# Side-chain substitutions in an antibody Fv modelled against a DUF4160 protein

The site on this DUF4160 domain-containing protein from Alphaproteobacteria posed a problem of mixed chemistry. Hydrophobic and charged side chains shared one helical face, beside a strand and loops offering backbone groups. A binder had to cover the nonpolar surface without stranding the polar groups. Every structure and effect on binding described here was computed, not measured.

Target sequence: MATVFHSQRRYRVVVYSNDHPPSHVHVLGKGCEARYRLNCPDGPVSLWDYEGDWAFRHIVELGEEIAARLEACCAAWSRIHG

Starting Fv: VH: EVQLQESGPGLVKPGGSLSLSCAASGFTFSDYIMSWVRQTPERGLEWVAYIYKSGVSGYAPSTVKGRFTVSRDNAKNTLYLQMNSLTSEDTAVYYCAAYLWDENILTSYWGQGTLVTVSS VL: DIQMTQSPASLSASVGDRVTITCRASENIHKLLAWYQQKPGKSPKLLVYNGTSLEEGVPSRFSGSGSGTDFSLTISSLQPEDFATYYCQHVGVQTTTFGSGTKLEIK

Residues were numbered sequentially along each chain. Binder residues are marked HC (heavy chain) or LC (light chain); unmarked residues belong to the target. Each variant was made from, and compared with, the best design up to that point, called the working design.

## HC Y52H/Y59H and LC N28R

Neither the HC Y52H/Y59H, LC N28R variant nor the starting design was clearly the better predicted binder. In CDR-H2, HC Tyr52 had packed against Gly63 and Glu64 and hydrogen-bonded to the Glu64 backbone; histidine kept only the Glu64 packing. The other two positions lost marginal contacts. The pose shifted, and new backbone hydrogen bonds from HC Glu103 to Phe56 and Arg57 may have offset the losses. The starting design was retained.

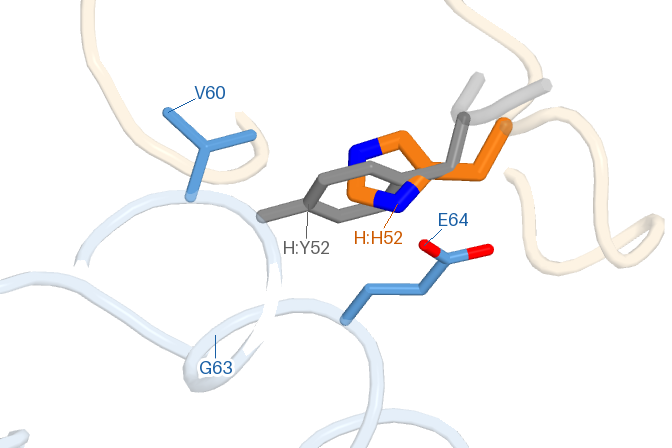
HC Y52H near Val60, Gly63 and Glu64, with the old side chain gray, the new one orange and target residues blue. Here and below, any dashes link polar atoms that lie close in one sampled model; only those that persist from model to model count as bonds in the text.

## HC Y52N/N104G and LC L32M

HC Y52N/N104G with LC L32M appeared to hurt predicted binding severely. LC Met32 lay against Phe56 as leucine had, and HC Gly104 gave up only a slight touch there. HC Asn52, however, made no steady contact, and HC Ser54 lost both hydrogen bonds to Glu64 as the pose moved. Weakened CDR-H2 contact with the helix was a plausible cause.

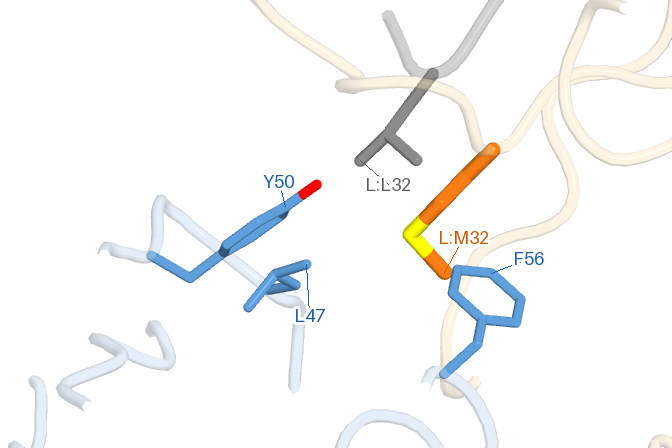
LC L32M beside Leu47, Tyr50 and Phe56.

## HC L100Y and LC Q94L

With HC L100Y and LC Q94L, modelled association was favored over the starting design. In CDR-H3, HC Leu100 had lacked a steady contact, whereas tyrosine hydrogen-bonded to Arg57. In CDR-L3, position 94 traded a hydrogen bond to the Leu47 backbone for packing on Val45 and Gly63. Each new side chain seemed matched to its surroundings, one polar and one nonpolar, although their contributions were not separated. This variant became the working design.

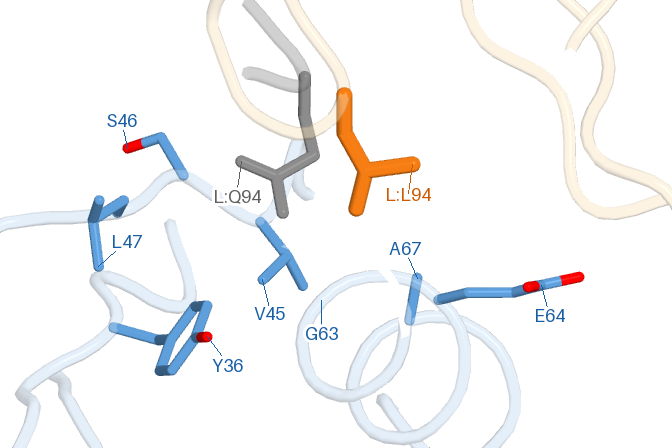
LC Q94L among Val45, Leu47, Gly63 and Ala67.

## HC Y52I and LC L94R

After HC Y52I and LC L94R, the predicted interface was far less stable. No reliable pose emerged, so new contacts could not be assigned. The substitutions removed a ring from Val60 and Glu64 and put a charge where leucine had covered Val45 and Gly63; either could have been costly.

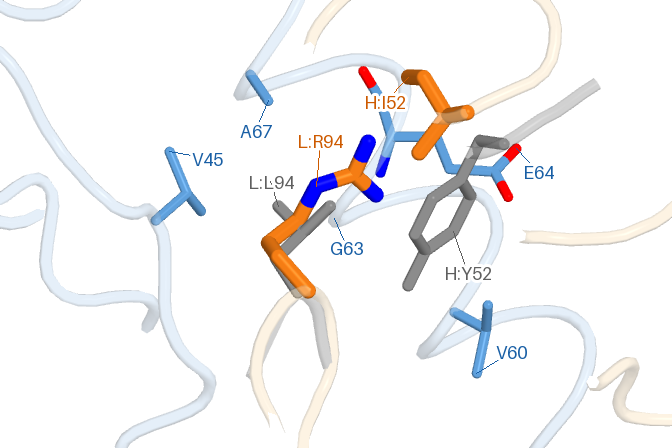
LC L94R and HC Y52I with Val45, Val60, Gly63 and Glu64.

## HC I33L/N104R

The HC I33L/N104R variant was expected to bind much less strongly. HC Asn104 had packed on Phe56 and hydrogen-bonded to its backbone. Arginine instead formed a salt bridge with Asp53 and a hydrogen bond to the Trp54 backbone, while HC Tyr100 lost its bond to Arg57. In CDR-H1, position 33 lost only a faint contact with Val60. The new ion pair apparently did not repay the losses around Phe56 and Arg57.

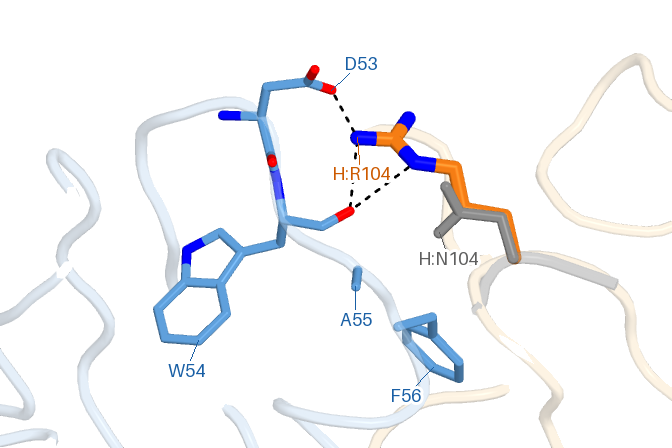
HC N104R alongside Asp53, Trp54, Ala55 and Phe56.

## HC W101Y and LC L32F/V91I

HC W101Y with LC L32F/V91I improved predicted binding. HC Tyr101 preserved the tryptophan's packing on Phe56, Arg57 and Val60. In CDR-L1, leucine at position 32 had reached only Phe56, but phenylalanine also covered Leu47 and Ile59, and LC Lys31 joined in against Phe56. LC position 91 made no steady contact in either form. Fuller coverage of the hydrophobic patch may explain the gain, though no substitution was isolated. All three were carried forward.

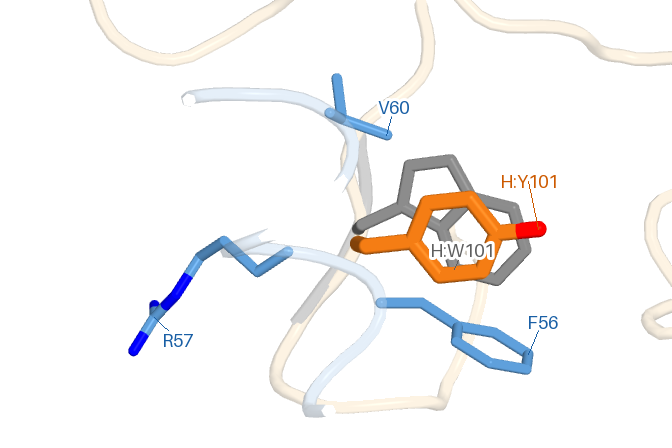
HC W101Y against Phe56, Arg57 and Val60.

## HC Y101G/D102Y

Of the working design and the HC Y101G/D102Y variant, the former was by far the better predicted binder. HC Gly101 only grazed Phe56 and Val60. HC Tyr102 packed on Arg57 and Val60, where aspartate had scarcely reached Arg57, but the pose shifted and hydrogen bonds from HC Tyr100 to Arg57 and HC Glu103 to Phe56 disappeared. A ring one position along did not seem to replace the original.

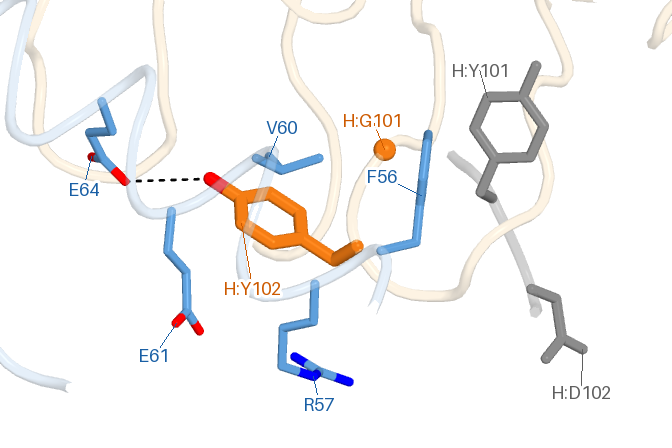
HC Y101G/D102Y near Phe56, Arg57 and Val60, with the old binder laid onto the new pose.

## HC Y52W/Y101P and LC L94M

HC Y52W/Y101P with LC L94M seemed highly damaging to modelled binding. HC Trp52 still packed on Val60 and Glu64, and LC Met94 on Val45 and Ala67. HC Pro101 kept Phe56 and Val60 but lost Arg57, as did the packing of HC Tyr100, and neighbors of HC Trp52 lost contacts with Glu64. Proline, short and lacking a backbone NH, may have suited this loop poorly.

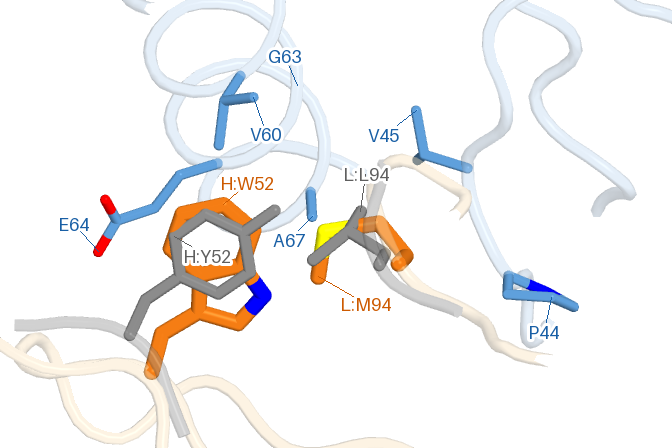
LC L94M and HC Y52W with Val45, Val60, Glu64 and Ala67.

## HC Y101F and LC V93A

For the binder carrying HC Y101F and LC V93A, computed association was strongly disfavored. HC Phe101 retained Phe56 and Val60 but not Arg57, with which HC Tyr100 also lost contact. LC Val93 had fitted against Leu47, Ile59 and Gly63, whereas alanine reached only Ile59. Both the missing hydroxyl and the thinner hydrophobic packing could have contributed.

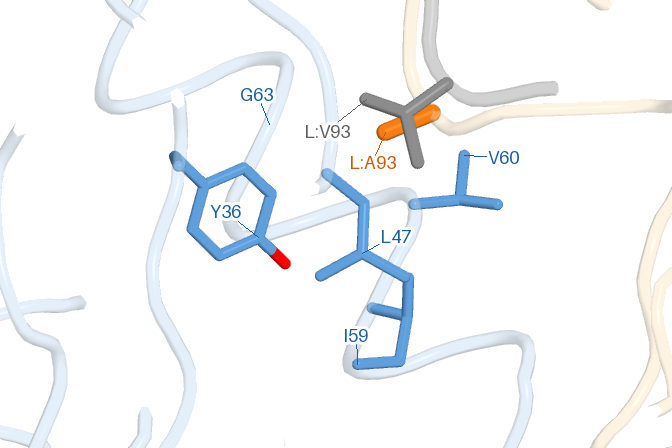
LC V93A near Leu47, Ile59 and Gly63.

## HC Y101F and LC H30F

The modelled interface after HC Y101F and LC H30F was much less stable. In CDR-L1, phenylalanine kept the histidine's packing on Asp49 and Tyr50 and added Leu47, but could not reproduce its hydrogen bond to the Trp48 backbone. HC positions 100 and 101 again lost their packing on Arg57. This recurrence suggested a role for the HC Tyr101 hydroxyl, although Y101F was never tested alone.

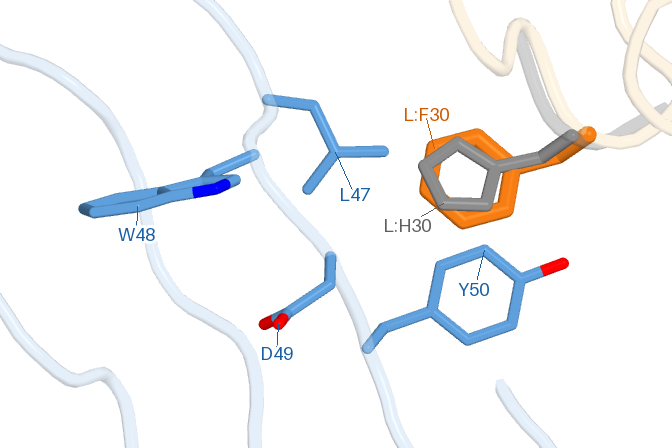
LC H30F beside Leu47, Trp48, Asp49 and Tyr50.

## HC K53H/E103Y and LC H30I

The HC K53H/E103Y, LC H30I variant was predicted to bind less strongly. HC Tyr103 preserved the backbone bonds to Phe56 and Arg57, but exchanged a salt bridge with Arg57 for a hydrogen bond to Asp53 and packing on Ala55. LC Ile30 lay on Leu47 and Tyr50 without the Trp48 bond, and LC Glu27 lost its salt bridge to Arg37. HC position 53 stayed peripheral. The lost polar pairings probably outweighed the gains.

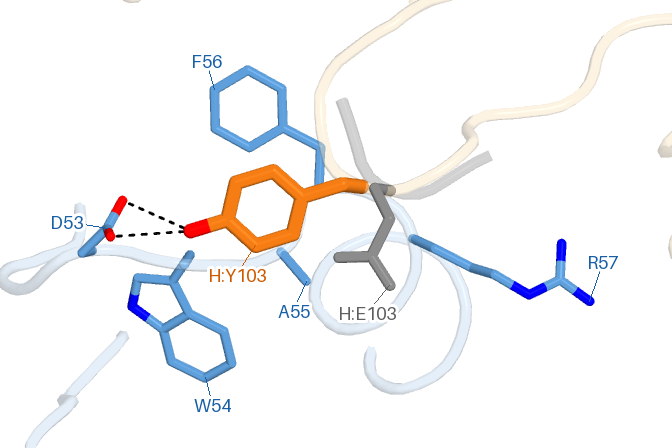
HC E103Y with Asp53, Ala55, Phe56 and Arg57.

## LC V93W/L94H

Predicted binding deteriorated sharply with LC V93W/L94H. LC Trp93 packed on Val60 in place of Leu47, Ile59 and Gly63, suggesting that it was too large for the space valine had occupied. LC His94 hydrogen-bonded to the backbone of Val45 and Ser46 but left Ala67. Several HC contacts with the helix were also lost.

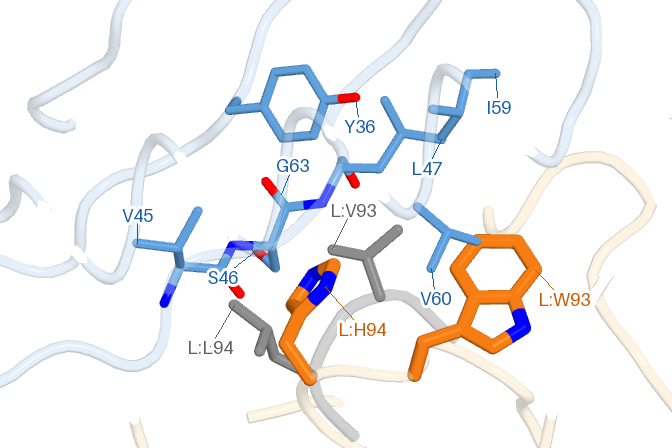
LC V93W/L94H among Val45, Ser46, Leu47, Ile59 and Val60.

## HC Y101H and LC F32N

Against the HC Y101H, LC F32N variant, the working design was much the better predicted binder. The variant had no dependable pose. Two rings that had packed on Phe56 were replaced by smaller, more polar groups, which presumably covered this hydrophobic region poorly.

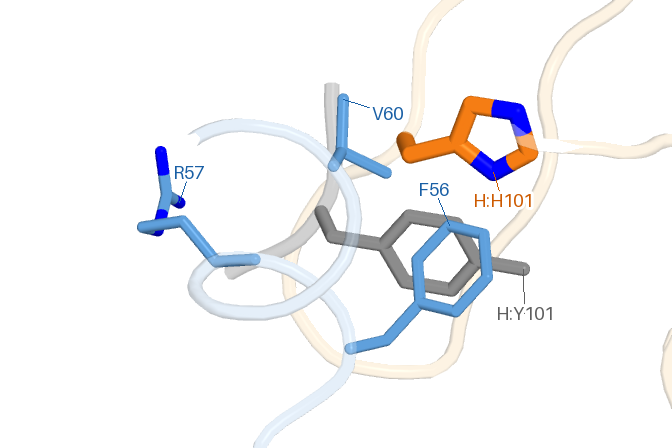
HC Y101H near Phe56, Arg57 and Val60.

## HC V56G and LC H30A

HC V56G with LC H30A appeared to weaken computed binding greatly, and the complex could not be placed with confidence. The truncations removed side chains from opposite sides of the site: HC Val56 had rested on Glu64 and Ala68, and LC His30 had engaged Trp48, Asp49 and Tyr50. Their separate costs remained unknown.

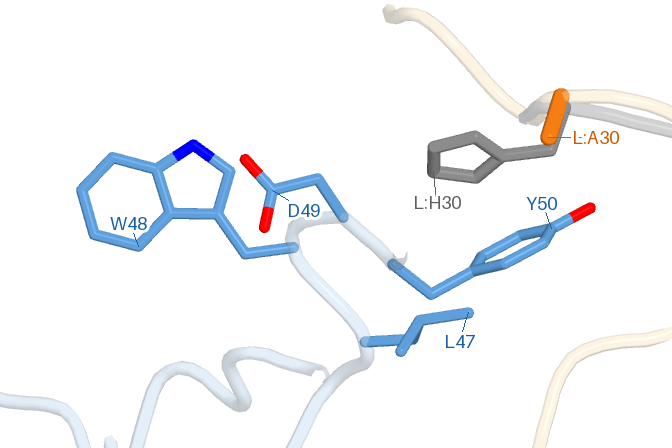
LC H30A beside Trp48, Asp49 and Tyr50, with the variant laid onto the earlier design's pose.

## LC E27M/N50H

With LC E27M/N50H, predicted association was disfavored relative to the working design. In CDR-L2, histidine packed on Phe56 as asparagine had. Uncharged LC Met27 forfeited the salt bridge to Arg37 and found no steady replacement, which was a likely cost. HC Tyr100 also lost its packing on Arg57.

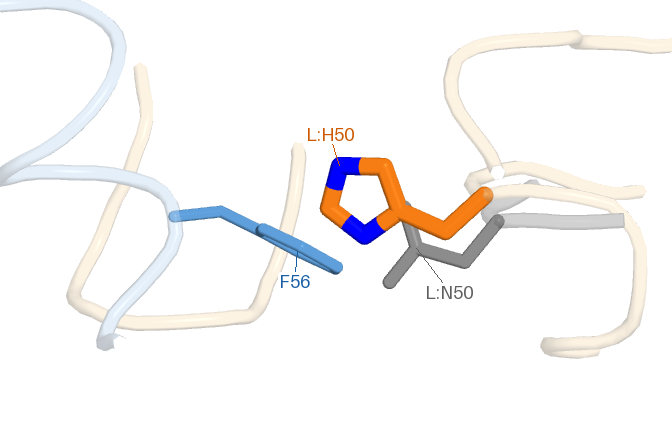
LC N50H next to Phe56.

## HC S108V and LC T96S

After HC S108V and LC T96S, the predicted interface was more stable. Neither position, in CDR-H3 and CDR-L3 respectively, contacted the target steadily before or after, so the contacts did not explain the gain. Both substitutions were kept.

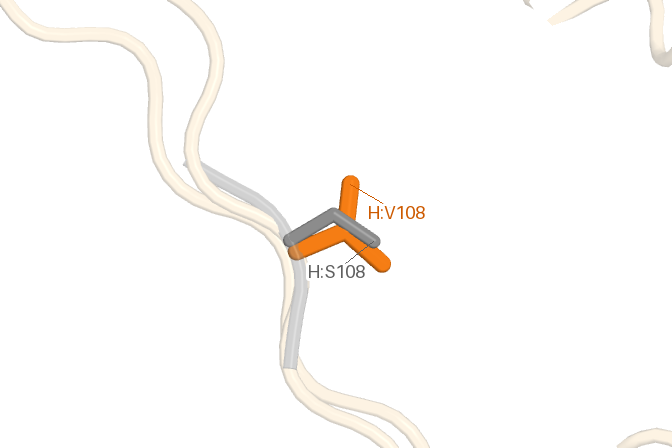
HC S108V, with no target residue close enough to be drawn.

## The final design

The best design overall combined HC L100Y/W101Y/S108V with LC L32F/V91I/Q94L/T96S. It had a confidently modelled interface and was predicted to bind far better than the starting Fv.

Final Fv: VH: EVQLQESGPGLVKPGGSLSLSCAASGFTFSDYIMSWVRQTPERGLEWVAYIYKSGVSGYAPSTVKGRFTVSRDNAKNTLYLQMNSLTSEDTAVYYCAAYYYDENILTVYWGQGTLVTVSS VL: DIQMTQSPASLSASVGDRVTITCRASENIHKFLAWYQQKPGKSPKLLVYNGTSLEEGVPSRFSGSGSGTDFSLTISSLQPEDFATYYCQHIGVLTSTFGSGTKLEIK

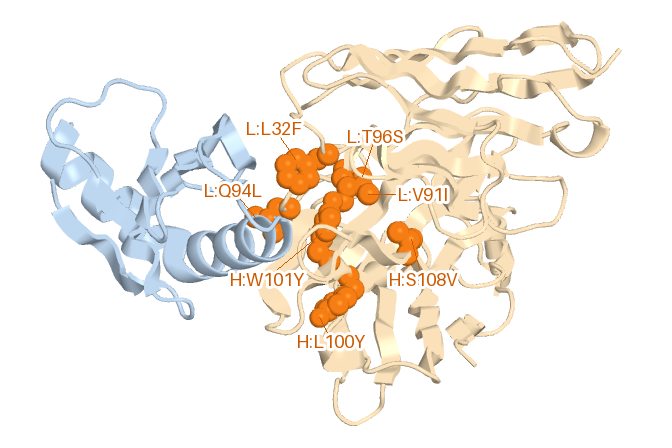
The final complex, with the target pale blue, the binder pale orange and side chains differing from the start as orange spheres.

## What the predictions favored at this site

The predictions favored aromatic coverage around Phe56, with phenylalanine at LC 32 extending to Leu47 and Ile59, and tyrosines at HC 100 and 101 engaging Arg57. Hydrogen bonds from HC Glu103 and HC Asn104 held the adjoining target backbone. Moderately sized aliphatic residues suited the surface from Val45 to Gly63 and Ala67: valine at LC 93 and leucine at LC 94.

On one flank, HC Tyr52 and HC Val56 packed on the helix while HC Ser54 hydrogen-bonded to Glu64. On the other, the models favored histidine at LC 30 for the Trp48 backbone and an acid at LC 27 for Arg37.

Because substitutions came in groups, the cautions were inferences. The predictions argued against replacing HC Tyr101 with a small residue or even phenylalanine, shrinking or enlarging LC Val93, placing a charge at LC 94, and exchanging the flanking polar partners for nonpolar side chains.